# Sequence variants of a minibinder against hydrogenase 2 maturation protease

The target was hydrogenase 2 maturation protease from Escherichia coli.

Target sequence: MRILVLGVGNILLTDEAIGVRIVEALEQRYILPDYVEILDGGTAGMELLGDMANRDHLIIADAIVSKKNAPGTMMILRDEEVPALFTNKISPHQLGLADVLSALRFTGEFPKKLTLVGVIPESLEPHIGLTPTVEAMIEPALEQVLAALRESGVEAIPREAIHD

Starting binder sequence: SKRIVRRLIAALGRLAAAFERALDEGDPNRYSQADLDQVEAIMERFRRFVRRMGPGPEADAFERAFDRLLALVREVRRRQ

Co-folded model of the target and the binder:
Amino acid sequence: MRILVLGVGNILLTDEAIGVRIVEALEQRYILPDYVEILDGGTAGMELLGDMANRDHLIIADAIVSKKNAPGTMMILRDEEVPALFTNKISPHQLGLADVLSALRFTGEFPKKLTLVGVIPESLEPHIGLTPTVEAMIEPALEQVLAALRESGVEAIPREAIHD
Amino acid sequence: SKRIVRRLIAALGRLAAAFERALDEGDPNRYSQADLDQVEAIMERFRRFVRRMGPGPEADAFERAFDRLLALVREVRRRQ
Repeated sequence: MRILVLGVGNILLTDEAIGVRIVEALEQRYILPDYVEILDGGTAGMELLGDMANRDHLIIADAIVSKKNAPGTMMILRDEEVPALFTNKISPHQLGLADVLSALRFTGEFPKKLTLVGVIPESLEPHIGLTPTVEAMIEPALEQVLAALRESGVEAIPREAIHD
Repeated sequence: SKRIVRRLIAALGRLAAAFERALDEGDPNRYSQADLDQVEAIMERFRRFVRRMGPGPEADAFERAFDRLLALVREVRRRQ
């Protein structure tokens, strides 16, 4: 079994960092089996092809720009819904990910399960740090990442809280 | 960086292997015309990125991999 939890986004653009912050929180707060990989993909695109190939479950955390949904809203998409979203040119790195997913279809290396945990940003201005609106979504988004892991039979073990 | 270009060369290699398999198996219609167009669009985006990085041994290797894959895509298209 090969599972990847991939966080993507630009930490220099306020809420575009949300995907990276979600996978940071996952890594900081949970212990996962060796067959689950957590990757901070940053703003990488096509160079992720090898990392994304042949996954039993690929879980992507990312910002989703949408005119229909309010900032701080969460969207969960699965399988072919994910490339369909990316072709609407939601963000530059999502166009790169759409190309990767298309290439994986052509090579026969498309993940068996694909889940996108998306959060609608409030601000994409140059700034390090999430808006309070989007920062509040780390916990719900992390819960959805954990739920996606459970769909593949993975139980994440909370790291013991440090008690003095 | 040179590592990114090497990864893009590897990506072209994966696509080339898939098209070689289709041709070897006598199945050029495995991929639609739209699929071939999409692969060429992906290839062109890779090439623009590599060319912005400037000349060098990795850029030369990329161009060779690009030309090989393009020839395979054209052969699949020709057999359709």

All structures and effects on binding were computed rather than measured, and each outcome reflects how a predicted interface was rated.

## 1. Leu15Phe

Leu15Phe, in the binder's first helix, had a negative predicted effect. Neither the starting binder nor the variant could be placed reliably on the target, so no contact could account for the cost of exchanging a branched aliphatic side chain for a larger aromatic one. The starting design remained the parent sequence, the best so far and the basis for the next variant.

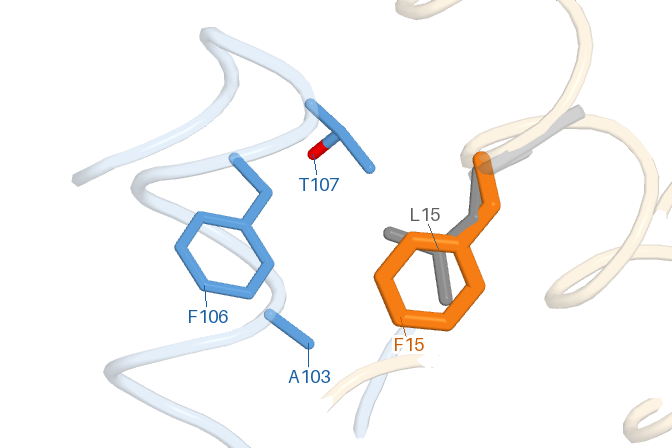
Binder change Leu15Phe, with the old side chain in gray, the new one in orange and target residues Ala103, Phe106 and Thr107 in blue. Here and below, any dashes link polar atoms that lie close in one sampled model; the text follows the consensus of the predictions, so the two can differ.

## 2. Arg7Tyr/Ala11Thr

The modelled interaction got weaker with Arg7Tyr/Ala11Thr. These changes removed a positive charge from the first helix and introduced threonine, whose beta-branched side chain generally suits a helix less well than alanine. The binding geometry was uncertain before and after, and neither change could be blamed separately. Both were dropped.

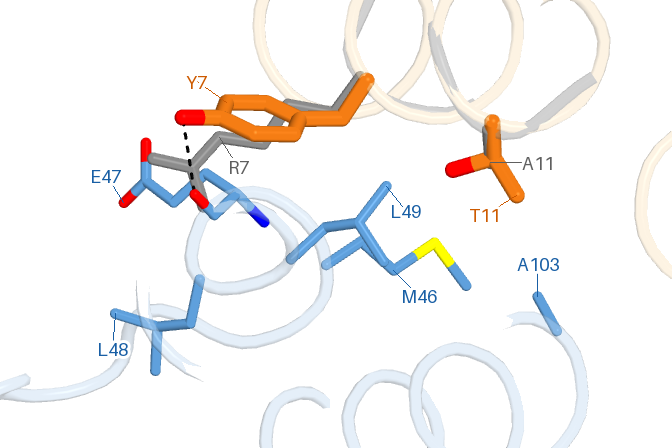
Arg7Tyr/Ala11Thr with target Met46, Glu47, Leu48, Leu49 and Ala103, the old binder being overlaid on the new pose.

## 3. Val39Leu

Val39Leu, in the second helix, left the modelled interaction essentially unchanged. Leucine reaches farther than valine and is usually more comfortable in a helix, but the binder still had no well-defined position on the target. The parent sequence was retained.

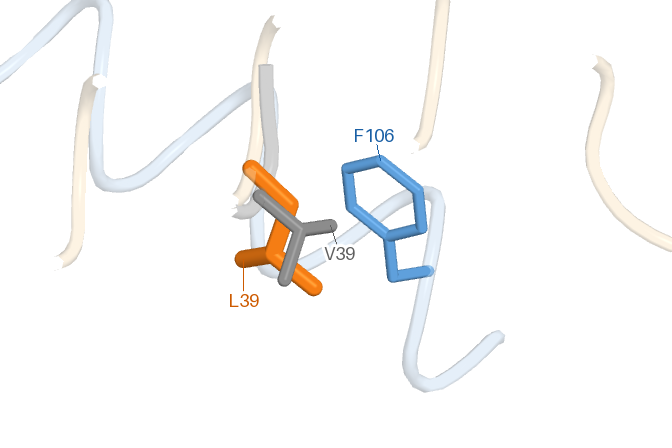
Val39Leu shown with target Phe106.

## 4. Asp35Glu

The predicted effect of Asp35Glu was negative. This second-helix change kept the acidic group and lengthened the side chain by one methylene. With no dependable structure of either complex, the reason for the loss was unclear, and the binder kept Asp35.

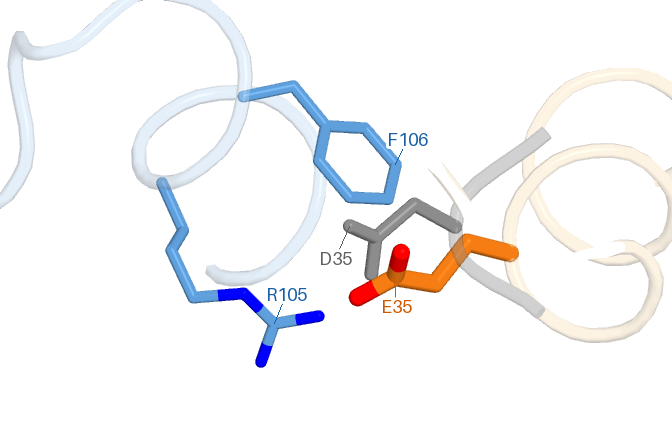
Asp35Glu shown with target Arg105 and Phe106.

## 5. Tyr31Ile/Ile42Asn

Tyr31Ile/Ile42Asn weakened the modelled interaction and was not carried forward. The first change took an aromatic ring out of the binder's loop, and the second put a polar amide at a hydrophobic position in the second helix. Either could have been responsible, and the placement on the target was too uncertain for contacts to be compared.

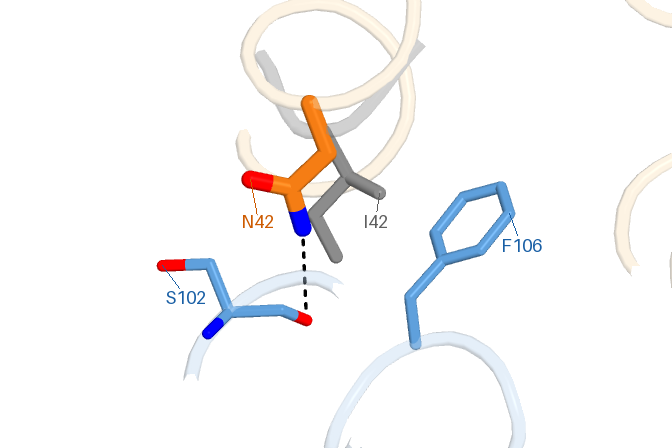
Ile42Asn with target Ser102 and Phe106, the old binder being superimposed on the new pose.

## 6. Arg14Asp/Arg45Ser

For Arg14Asp/Arg45Ser, the predicted effect was negative. Each helix lost an arginine, and the first gained an acid in its place. The shift in charge may have suited the target poorly, although neither complex was resolved well enough to show this. The parent sequence stayed as it was.

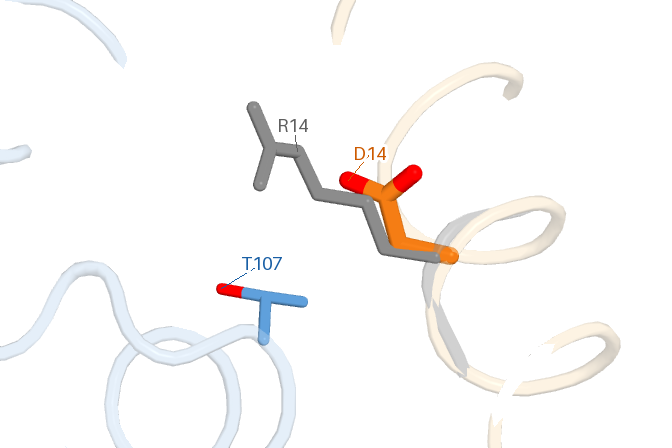
Arg14Asp with target Thr107, after overlay of the old binder on the new pose.

## 7. Phe19Leu/Val39Leu

With Phe19Leu/Val39Leu, the modelled interaction got slightly stronger. The binder now took up a defined position, in which its Leu39 rested against the aromatic ring of target Phe106. Binder Leu19, in the first helix, made no consistent contact with the target.

Because Val39Leu alone had been neutral, the small gain appeared to require Phe19Leu, whether independently or in combination. A smaller residue at position 19 may have let the helices settle so that Leu39 could meet the ring. The variant became the parent sequence.

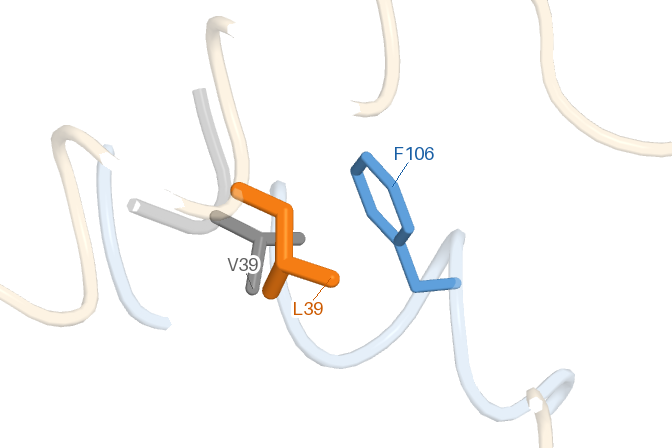
The Val39Leu change of the double variant, shown with target Phe106.

## 8. Arg45Lys

Arg45Lys, in the second helix, made no appreciable difference to the modelled interaction. Binder Arg45 had formed a salt bridge with target Asp99, and lysine preserved it while also touching target Leu95. Elsewhere, binder Leu8 reached target Leu95, and binder Ala18 and Leu19 reached target Phe106. Binder Leu15 and Asp35 lost their respective contacts with target Ala103 and Phe106.

Either basic side chain therefore seemed an adequate partner for the acid, with the other rearrangements roughly cancelling. The parent sequence kept Arg45.

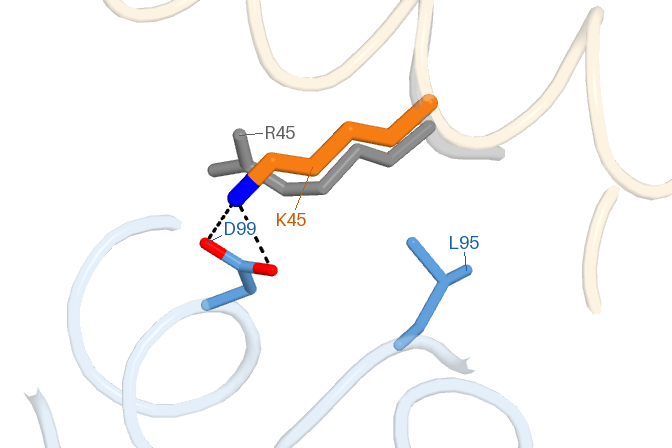
Arg45Lys shown with target Leu95 and Asp99.

## 9. Phe49Arg

Phe49Arg had a large positive predicted effect. The phenylalanine, in the binder's second helix, had made no persistent contact with the target, whereas the arginine formed a salt bridge with target Glu47. Binder Leu8 also came to lie against that glutamate, and target Phe106 gained a contact with binder Leu19 while losing one with binder Asp35.

The likely explanation was that a hydrophobic group contributing little to the interface had given way to a long, positively charged side chain within reach of an acid. Arg49 entered the parent sequence.

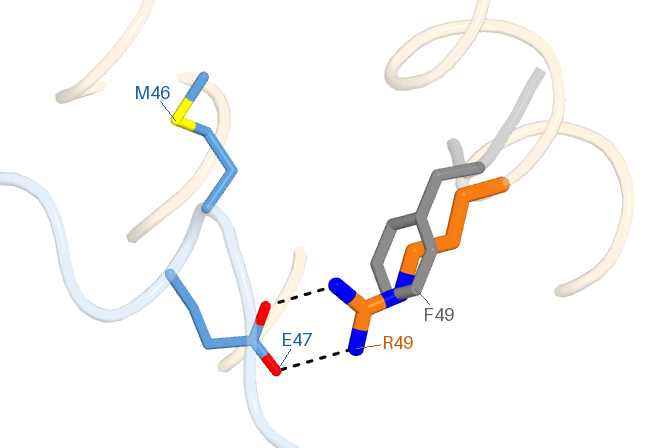
Phe49Arg shown with target Met46 and Glu47.

## 10. Leu15Ala/Ile42Asn

The modelled interaction became far weaker with Leu15Ala/Ile42Asn. In the parent sequence, binder Leu15 had nestled against target Ala103, Phe106 and Thr107, and binder Ile42 had lain against target Asp99. The variant could no longer be positioned with confidence.

Shortening one side chain and making the other polar probably stripped nonpolar packing from both helices at once. Ile42Asn had now appeared in two unfavorable pairs but never alone, so its share of the loss was unknown. Neither change was kept.

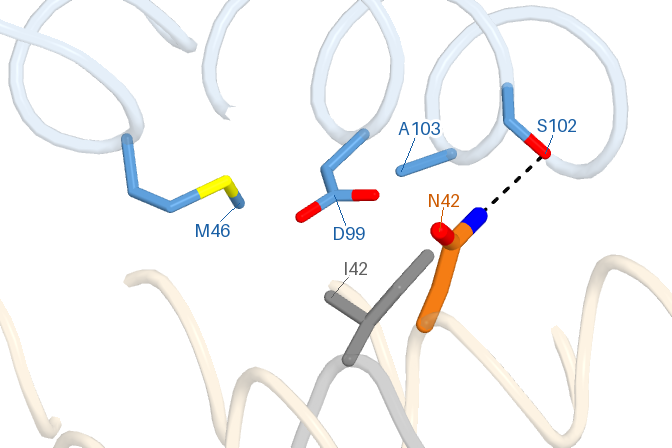
Ile42Asn shown with target Met46, Asp99, Ser102 and Ala103.

## 11. Tyr31Met

The loop change Tyr31Met had a strongly negative predicted effect. Binder Tyr31 had both leaned on target Phe106 and hydrogen-bonded to its backbone, and methionine kept only the packing. Binder Leu15 and Leu19 also lost touch with target Phe106, as did binder Leu8 with target Glu47.

New contacts from binder Asp35 and Gln38 to target Phe106 did not compensate, nor did a hydrogen bond from Gln38 to target Arg105. The pattern suggested that the loop's ring and hydrogen bond had helped to keep the first helix seated. The variant was discarded.

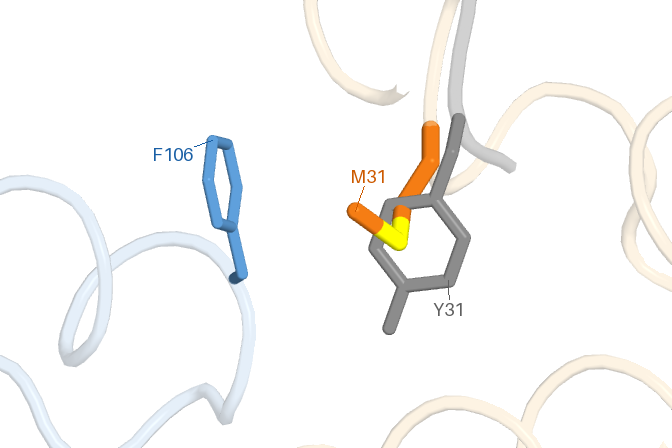
Tyr31Met shown with target Phe106.

## 12. Tyr31His

Tyr31His strengthened the modelled interaction. Like tyrosine, histidine packed against target Phe106 and formed a hydrogen bond to its backbone. Binder Asp35 regained contact with that residue, while binder Leu15 lost it.

Together with the methionine result, this suggested that position 31 favored an aromatic ring able to form a hydrogen bond. The smaller ring may have fitted more easily, but the contacts did not clearly explain its advantage over tyrosine. His31 was carried forward.

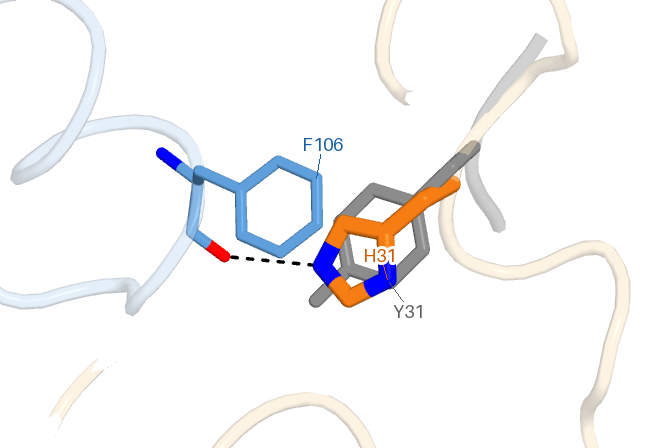
Tyr31His shown with target Phe106.

## 13. Phe46Leu

The predicted effect of Phe46Leu, in the binder's second helix, was positive. Both the old and the new side chain touched target Met46, and after the change binder Ile42 did so as well. The less bulky leucine plausibly allowed the helix to fit more closely, so that two aliphatic side chains shared the flexible, nonpolar methionine. This variant became the parent sequence.

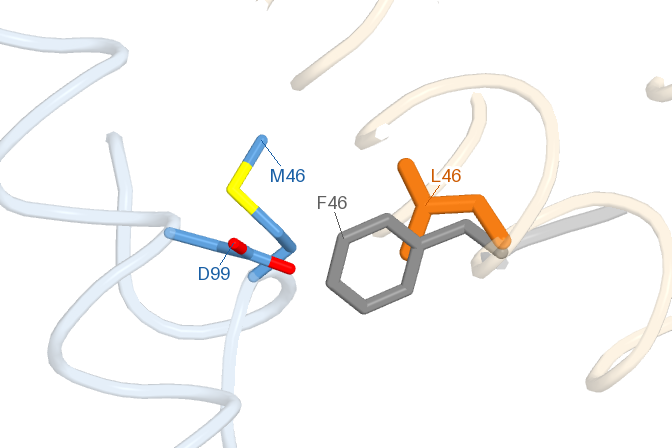
Binder change Phe46Leu shown with target Met46 and Asp99.

## 14. Leu39Phe

With Leu39Phe, the modelled interaction stayed about the same. Phenylalanine sat against target Phe106, as leucine had. In the first helix, binder Arg14 shifted its packing from target Gly50 to Glu109, binder Leu15 moved from target Ala103 to Leu49, and binder Ala18 lost contact with target Phe106.

The larger ring thus seemed to be accommodated by an exchange of contacts with no net benefit. The parent sequence kept Leu39.

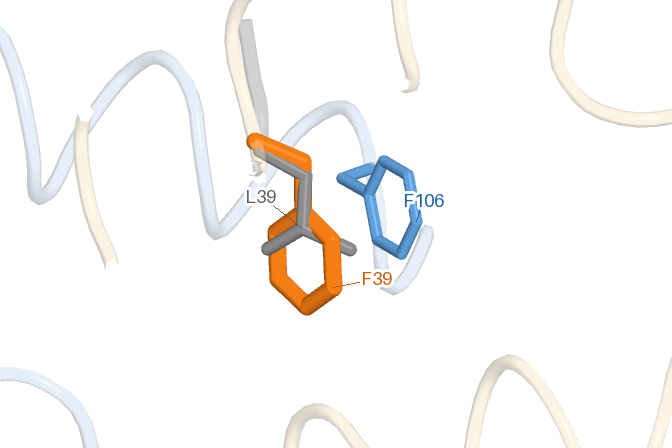
Leu39Phe shown with target Phe106.

## Final design and interface preferences

The best design overall was variant 13, which carried Phe19Leu/Tyr31His/Val39Leu/Phe46Leu/Phe49Arg. Its modelled interaction was far stronger than that of the starting binder, and its interface was predicted with confidence.

Final binder sequence: SKRIVRRLIAALGRLAAALERALDEGDPNRHSQADLDQLEAIMERLRRRVRRMGPGPEADAFERAFDRLLALVREVRRRQ

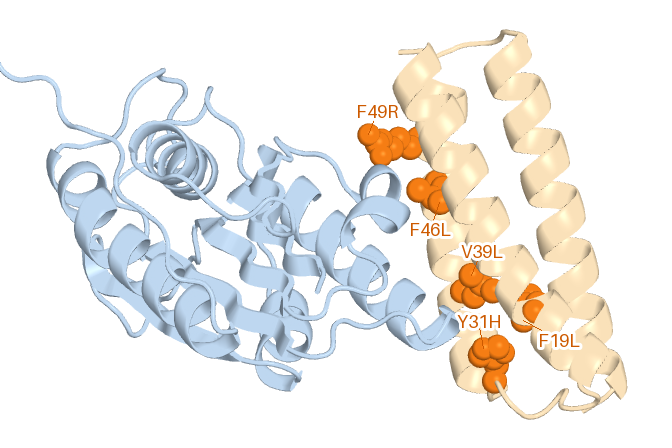
The whole final complex, with the target in pale blue, the binder in pale orange and the side chains that differ from the start as orange spheres.

The predictions favored a binder that surrounded target Phe106, which in the final design was touched by binder Ala18, Leu19, His31, Asp35, Leu36 and Leu39. Loop position 31 did best with a ring that could also hydrogen-bond to the target backbone, histidine ranking above tyrosine. Leucines at binder positions 19 and 39 were slightly beneficial together, and phenylalanine was tolerated at 39. Aliphatic side chains supplied much of the remaining packing: binder Leu8, Ile42 and Leu46 gathered around target Met46, binder Ala11 met target Leu49, and binder Leu15 met target Ala103.

Around this nonpolar center, the predictions favored positive charges opposite the target's acids. The clearest case was binder Arg49 with target Glu47. Binder Arg7, Arg14 and Arg45 formed further salt bridges with target Asp51, Glu109 and Asp99, respectively, and lysine served about equally well at position 45. Binder Gln38 added a hydrogen bond to target Ser102.

The single changes disfavored by the predictions were methionine at binder position 31 and, in the starting sequence, phenylalanine at 15 and glutamate at 35. Paired changes also argued against removing the interface arginines or reducing the hydrophobic bulk at 15 and 42, although they did not isolate individual residues. Greater bulk was no general remedy either, since phenylalanine ranked below leucine at binder position 46 and far below arginine at 49.